Nanobody mutations against a bacterial DUF4258 domain-containing protein

This site asks a binder to handle acidic and greasy surfaces side by side. A short helix and nearby loops present several carboxylates, mixed with an arginine and with exposed phenylalanine, methionine and alanine. The target is a bacterial DUF4258 domain-containing protein, possibly just one domain of it, and the binder is a nanobody. All structures and binding effects described here are predicted by computation, and none has been measured.

Target sequence: MKVLQQMRQAIRQQKYRISSHANDEMADDFLEAADIENIIFTGKIMRKFTHDPRGARYEVLGDTMDSRRAYAVCRLLASGTFLIITAYVEEKR

Starting nanobody: DVQLQESGGGLVQAGGSLRLSCAASGSITSFEVAGWWRQAPGKEREFVARISKKGRTFLADSVKGRFTISIDSAENTLALQMNRLKPEDTAVYYCFAYNGTQYWGQGTQVTVSS

Backbone model:
Amino acid sequence: MKVLQQMRQAIRQQKYRISSHANDEMADDFLEAADIENIIFTGKIMRKFTHDPRGARYEVLGDTMDSRRAYAVCRLLASGTFLIITAYVEEKR
Amino acid sequence: DVQLQESGGGLVQAGGSLRLSCAASGSITSFEVAGWWRQAPGKEREFVARISKKGRTFLADSVKGRFTISIDSAENTLALQMNRLKPEDTAVYYCFAYNGTQYWGQGTQVTVSS
């Protein structure tokens, strides 16, 4: 199963966590957990970092529940849990 | 299993107002996010406004200052107050709600004449 499909499955099962750092950054951009979920369901992996000893890291760009483009950055932990380590709106220019 | 039904659409002159309502078969306050999208002929569906379970609102730039989104818990409805309407607000307006699954209404037509 491709890792993006694994992330989407984890979200459907509510088997993912949002770090306190990610929650703080989400508040700054008016993002809620529902937005993270939609980013993963609509998005694509834009970058991956598989050599991180804390677990592989994936940067997903997708849509919020209000049509903004945003990143959710998640790490696959050794336990198999996906952790959202940060999230932010793609910069509007 | 959740059903959403819009009402309040119609024809109005530019500068006028309309209030849309969305009735939910379940408790409207149980959704993480509820809101409104719209689609004009030949265009993609676009976001209008949303409100979170805790009352936090977010509106598209094109409608800020003119539209207000709210939940009426006594009526168990989501409302969109639309003021100073413009011809470019003409669209089918869709209610949506999210609780892990996305739910959409059938849409209500809003037509703003010049």
């Amino acid at each position: 199963m491709k890792v993006l499909q694994q992330m989407r499955q984890a979200i459907r099962q509510q088997k993912y966590r949002i770090s306190s750092h990610a929650n703080d950054e989400m508040a700054d951009d008016f993002l809620e957990a529902a937005d993270i979920e939609n980013i993963i369901f609509t998005g694509k992996i834009m970058r991956k970092f598989t050599h991180d000893p804390r677990g592989a890291r994936y940067e997903v760009l997708g849509d919020t529940m209000d049509s903004r483009r945003a990143y959710a950055v998640c790490r696959l932990l050794a336990s198999g849990t996906f952790l959202i380590i940060t999230a932010y709106v793609e910069e509007k220019r | 299993d959740v059903q959403l039904q819009e009402s309040g659409g119609g024809l109005v002159q530019a500068g006028g107002s309309l209030r849309l309502s969305c009735a939910a078969s379940g408790s409207i306050t149980s959704f993480e996010v509820a809101g409104w999208w719209r689609q004009a002929p030949g265009k993609e569906r676009e976001f209008v406004a949303r409100i979170s379970k805790k009352g936090r609102t977010f509106l598209a730039d094109s409608v800020k200052g003119r539209f207000t989104i709210s939940i009426d818990s006594a009526e168990n409805t989501l409302a969109l107050q639309m003021n100073r309407l413009k011809p470019e607000d003409t669209a089918v307006y869709y209610c949506f709600a999210y609780n892990g699954t996305q739910y959409w209404g059938q849409g209500t037509q809003v037509t703003v004449s010049s």

Numbering runs sequentially along each chain, without an antibody scheme. Both chains have a Glu32. Each design is built from and compared with the parent sequence, meaning the best one so far.

The first design carries S52H in CDR2, where serine only grazes target Glu32. The modelled interface deteriorates sharply, and no reliable pose emerges. So faint an original contact does not explain the loss, and the parent sequence stays.

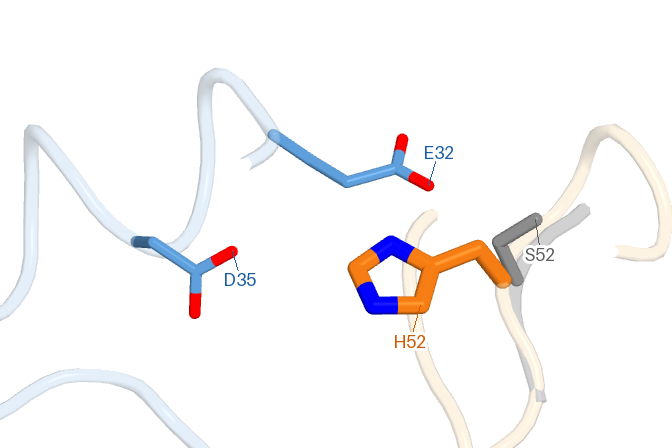
S52H overlaid on the parent pose near target Glu32 and Asp35, with the old side chain gray, the new one orange and target residues blue. Here and below, any dashes link polar atoms that lie close in one sampled model; the description keeps to bonds found in a majority of the models.

Next, V33S in CDR1 is combined with R50Y and F58L in CDR2. Val33 brushes target Ala34, while Phe58 rests on target Phe30, Asp66 and Arg68. Arg50 forms salt bridges with target Asp35 and Asp66 and hydrogen-bonds to the Phe30 backbone. The result is a large deterioration, with no trustworthy pose. Losing the salt bridges is a plausible cause, although the three mutations cannot be separated here.

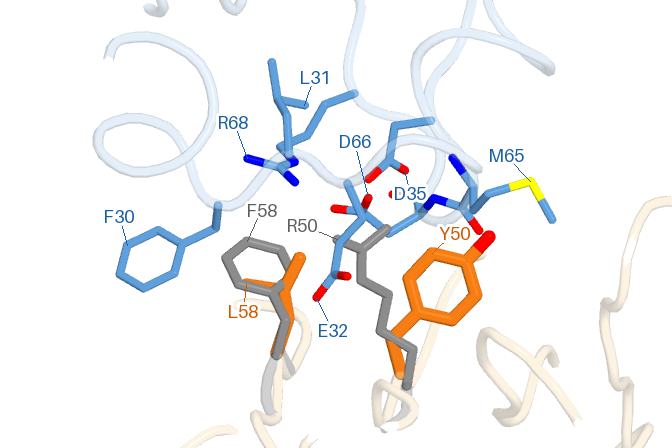
R50Y and F58L overlaid on the parent pose, with target residues including Phe30, Asp35, Asp66 and Arg68.

S52Y puts a phenol in place of the serine at the edge of target Glu32. The modelled interface deteriorates badly, and the binder cannot be placed with confidence. The contacts again offer no clear reason.

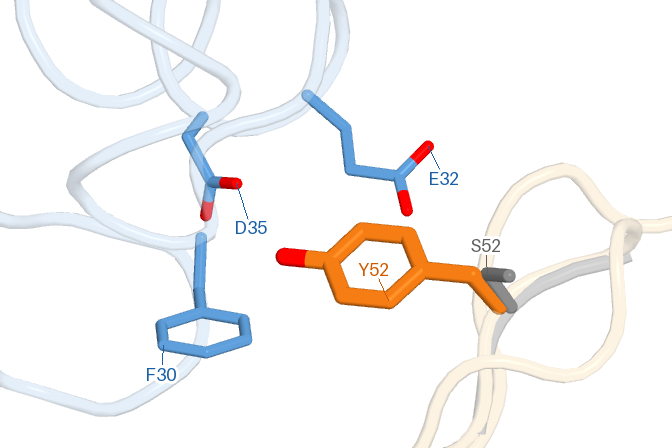
S52Y overlaid on the parent pose beside target Phe30, Glu32 and Asp35.

S52T keeps the hydroxyl near target Glu32 and adds a methyl group. A steep deterioration follows, leaving the pose unresolved. Failure with so small a change suggests that the starting pose is easily upset.

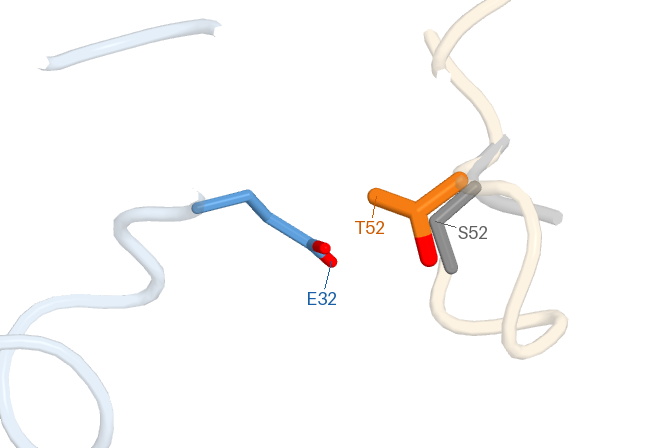
S52T overlaid on the parent pose next to target Glu32.

In CDR3, Y98M replaces a tyrosine that lies against target Ala34 and Met65 and hydrogen-bonds to Glu37. The modelled interface deteriorates greatly, with no dependable binding geometry. Methionine is hydrophobic but lacks both the flat ring and the hydroxyl, and either may matter.

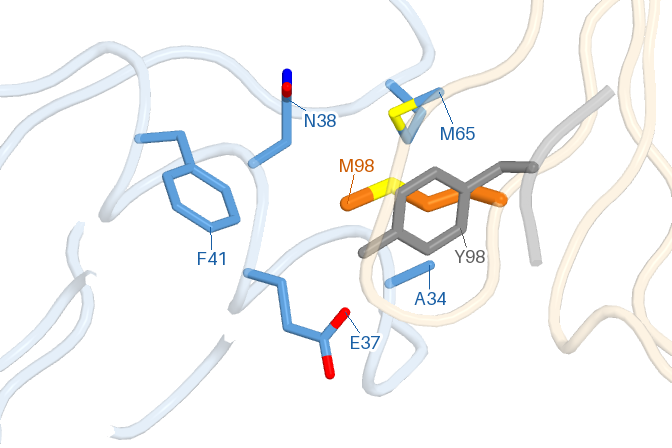
Y98M among target Ala34, Glu37, Asn38, Phe41 and Met65.

R50N, R56L and F58D together rewrite CDR2. Arg50 bridges the two target aspartates, Arg56 leans on target Phe30, and Phe58 covers target Phe30, Asp66 and Arg68. Again the deterioration is severe and no credible pose is found. Removing two positive charges and adding a negative one probably suits this acidic surface poorly, though no single mutation can be blamed.

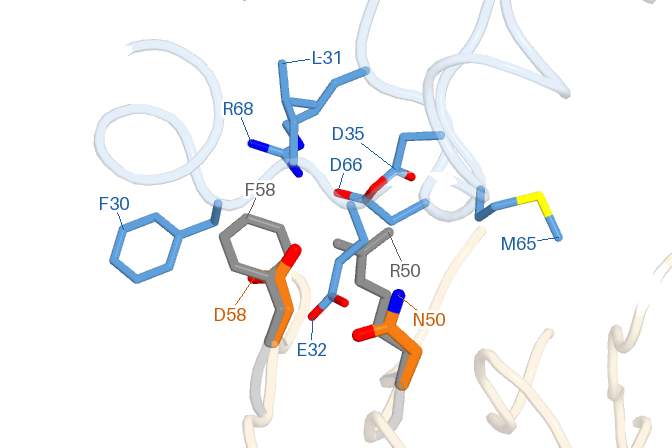
R50N and F58D overlaid on the parent pose, with target residues including Phe30, Asp35, Asp66 and Arg68.

F58E alone swaps the ring over target Phe30, Asp66 and Arg68 for a carboxylate. The modelled interface deteriorates heavily, and its geometry becomes uncertain. Glutamate could in principle pair with Arg68, but repulsion from Asp66 and lost packing may outweigh that.

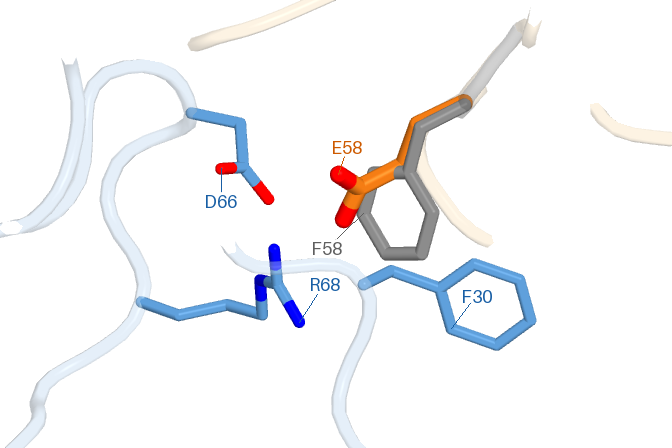
F58E overlaid on the parent pose by target Phe30, Asp66 and Arg68.

Y98K brings an amine to the position where tyrosine meets target Ala34, Met65 and Glu37. This design deteriorates markedly and yields no convincing pose. A possible charge pair with Glu37 seems a poor substitute for the ring. The starting nanobody remains the parent sequence.

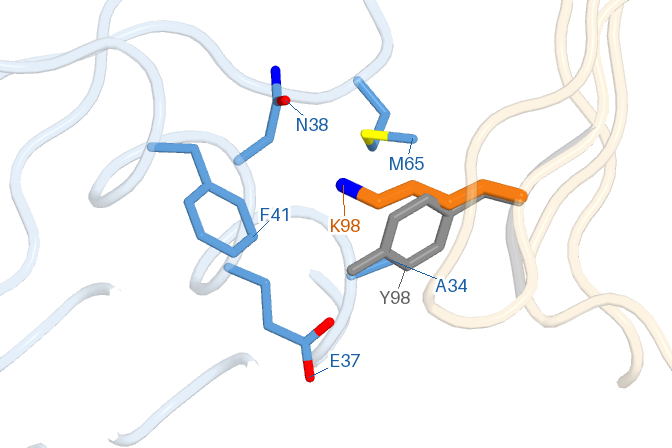
Y98K with target Ala34, Glu37, Asn38, Phe41 and Met65.

V33L lengthens the CDR1 side chain that just reaches target Ala34. The modelled interface improves. Leu33 sits against both Ala34 and Met65, while binder Phe96 gains contact with Met65 and framework Trp37 with target Asp66. The extra reach probably fills out the hydrophobic patch, and this design becomes the parent sequence.

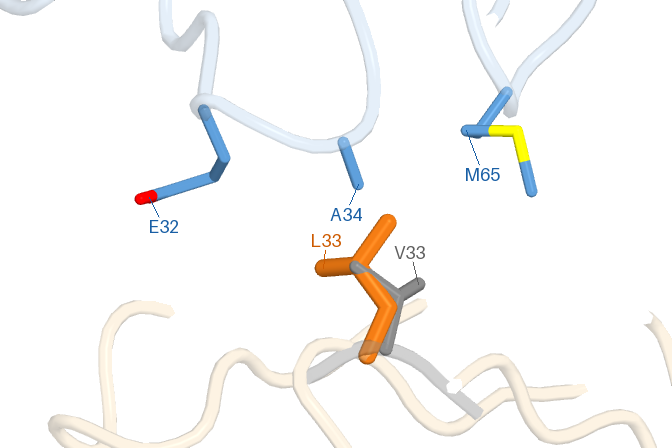
V33L beside target Glu32, Ala34 and Met65.

The next design combines S52G, T57S and F58R. In the parent sequence, Ser52 now presses on target Glu32, Thr57 skims target Phe30, and Phe58 has its original contacts. Together the mutations improve the modelled interface, and all three are carried forward. Arg58 forms a salt bridge with target Asp66 and a hydrogen bond to its backbone, despite lying near the positive Arg68. Gly52 and Ser57 make little contact, binder Arg56 reaches target Ala27, and Trp37 leaves Asp66. The new charge pair is an attractive explanation, but this design does not isolate it.

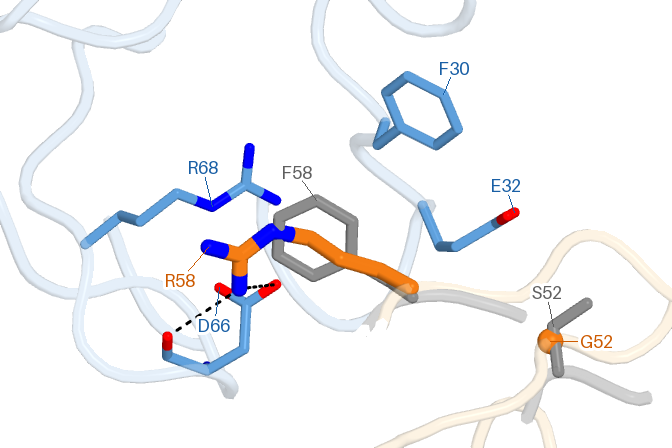
F58R and S52G with target Phe30, Glu32, Asp66 and Arg68.

Y98N substitutes a short amide for the ring lying on target Ala34, Glu37 and Met65. The modelled interface deteriorates substantially. Asn98 retains only a glancing contact with Met65, and the hydrogen bond to Glu37 is gone. With three replacements failing, tyrosine's combination of broad packing and a distant hydroxyl looks important.

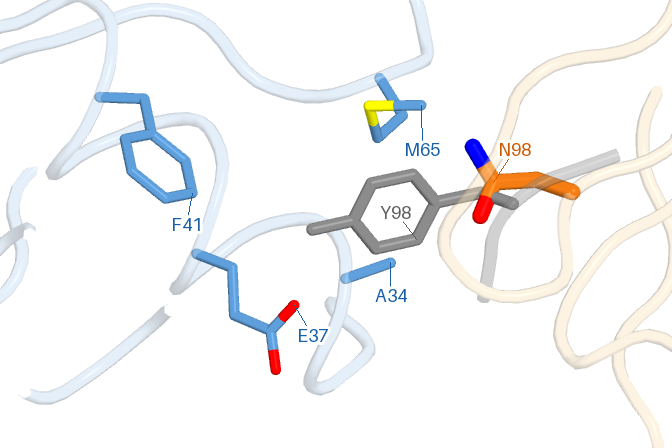
Y98N near target Ala34, Glu37, Phe41 and Met65.

L33V restores valine where leucine contacts target Ala34 and Met65. The modelled interface deteriorates. Val33 merely grazes target Glu32 and Ala34, and binder Gln102 also loses Met65. This supports the idea that leucine's length matters, so Leu33 stays.

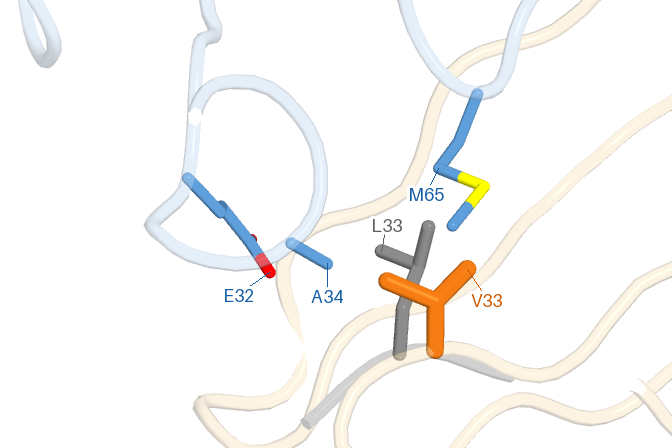
L33V beside target Glu32, Ala34 and Met65.

G52H adds an imidazole where glycine hardly meets target Glu32. This time the modelled interface improves, giving a new parent sequence. His52 packs against that glutamate. Binder Glu32 gains packing and a backbone hydrogen bond at target Ala33, though it also nears target Glu32, and binder Arg56 leaves target Ala27 and Phe30. Histidine here failed in the starting nanobody, so its value apparently depends on the intervening mutations, perhaps because they steady the pose.

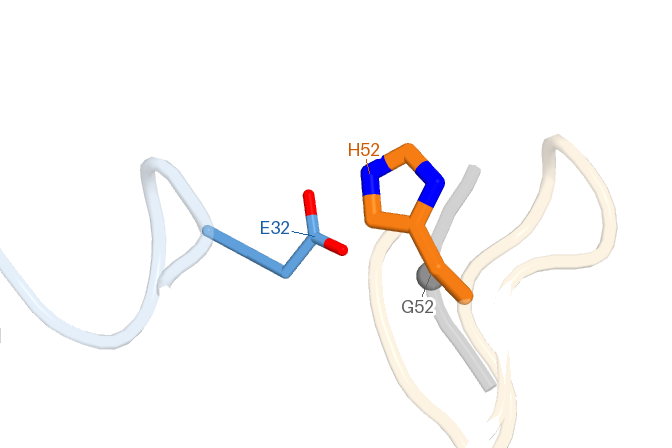
G52H next to target Glu32.

E32S shortens the binder's CDR1 glutamate, which packs on target Ala33 and Ala34 and hydrogen-bonds to their backbone, but lies near target Glu32 and Glu37. The deterioration in the modelled interface is large. Ser32 makes only a faint contact with Ala34. Backbone NH groups at the start of a helix are good partners for a carboxylate, and those bonds probably outweigh the nearby repulsion.

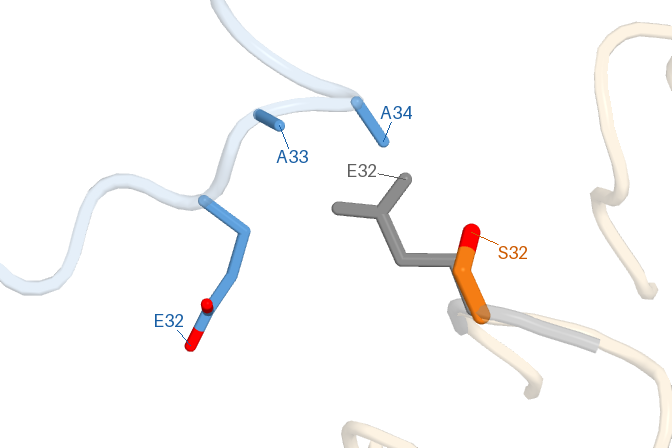
Binder E32S with target Glu32, Ala33 and Ala34.

R58Y returns an aromatic ring to the position where arginine pairs with target Asp66 and sits beside Arg68. The modelled interface deteriorates strongly. Tyr58 lies on target Phe30 and Arg68 but loses both the salt bridge and the backbone hydrogen bond. Gripping Asp66 appears to be worth more than avoiding the like charge of Arg68.

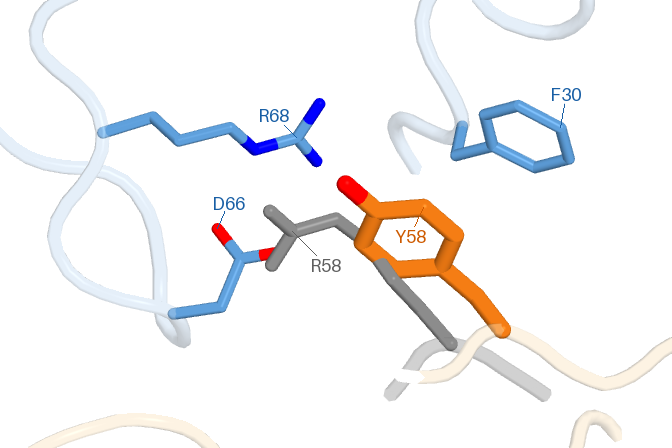
R58Y with target Phe30, Asp66 and Arg68.

R50Y, now on its own, removes the arginine linking target Asp35, Asp66 and the Phe30 backbone. The modelled interface deteriorates drastically, and no reliable pose remains. A neutral phenol cannot form either salt bridge, which suggests that Arg50 is a central anchor.

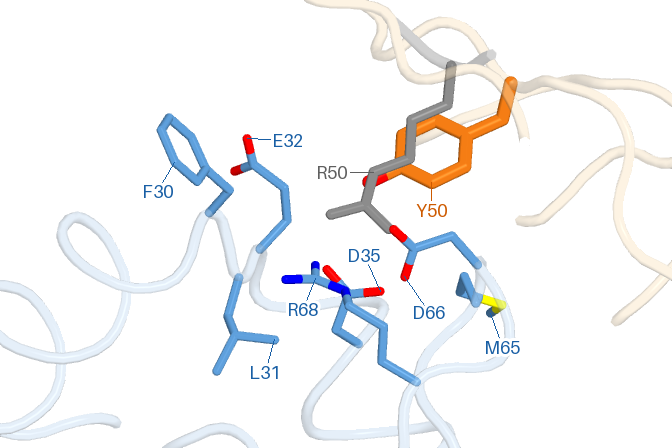
R50Y overlaid on the parent pose, with target residues including Phe30, Asp35 and Asp66.

R56Q neutralizes a CDR2 arginine that now forms a salt bridge with target Glu32. A major deterioration results. Gln56 only brushes target Phe30, and although binder Trp37 picks up target Met65, binder Glu32 loses its backbone hydrogen bonds to target Ala33 and Ala34. Arg56 may therefore help seat CDR1, possibly by offsetting the charge where the two glutamates approach.

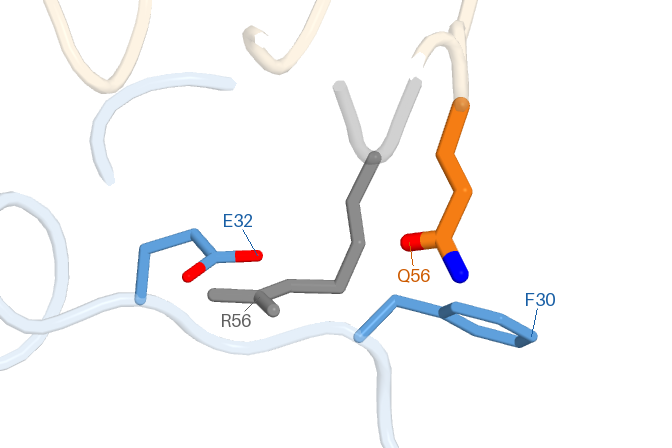
R56Q near target Phe30 and Glu32.

E32S, L33V and H52S together alter the residues contacting, respectively, target Ala33 and Ala34, target Ala34 and Met65, and target Glu32. The modelled interface deteriorates. Ser32 and Val33 scarcely reach Ala34, while Ser52 still contacts target Glu32. The lost CDR1 contacts are a likely cause, yet the drop is smaller than for E32S alone, so the effects do not simply add. The parent sequence is retained.

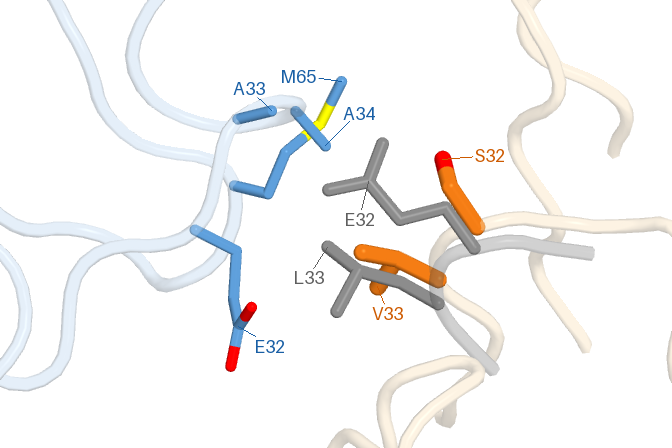
Binder E32S and L33V with target Glu32, Ala33, Ala34 and Met65.

The best design overall is the one produced by G52H, which differs from the start by V33L, S52H, T57S and F58R. Its modelled interface is greatly improved and is predicted with confidence.

Final nanobody: DVQLQESGGGLVQAGGSLRLSCAASGSITSFELAGWWRQAPGKEREFVARIHKKGRSRLADSVKGRFTISIDSAENTLALQMNRLKPEDTAVYYCFAYNGTQYWGQGTQVTVSS

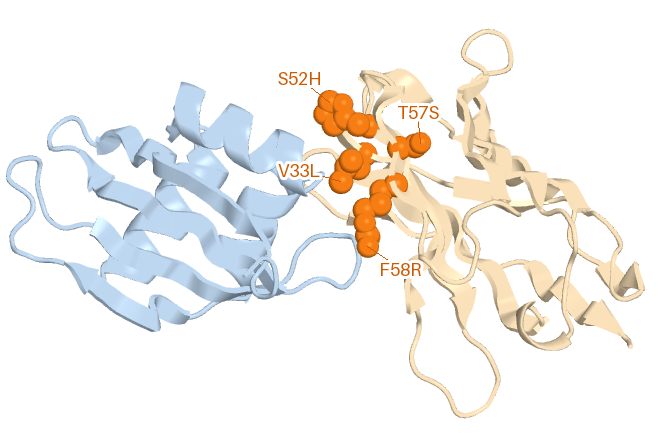
The final complex, with the target pale blue, the binder pale orange and side chains that differ from the start as orange spheres.

For this target, the predictions favor arginines facing the carboxylates: binder Arg50 to Asp35 and Asp66, Arg58 to Asp66, and Arg56 to Glu32. They favor hydrophobic cover over target Ala34 and Met65, from a leucine at binder position 33 and a tyrosine at 98 that also hydrogen-bonds to target Glu37. Binder Phe96 and Gln102 add contact with Met65, and Phe47 with Asp66, though these positions are untested. Binder position 32 is best left as a glutamate that reaches the helix backbone, and histidine at 52 is favored only once the other mutations are present.

The predictions disfavor neutralizing those arginines, placing an acid at 58, shortening 32 or 33, and trading Tyr98 for a flexible or small side chain. They also argue against removing a residue merely because a like charge is nearby, when it makes good hydrogen bonds or salt bridges of its own.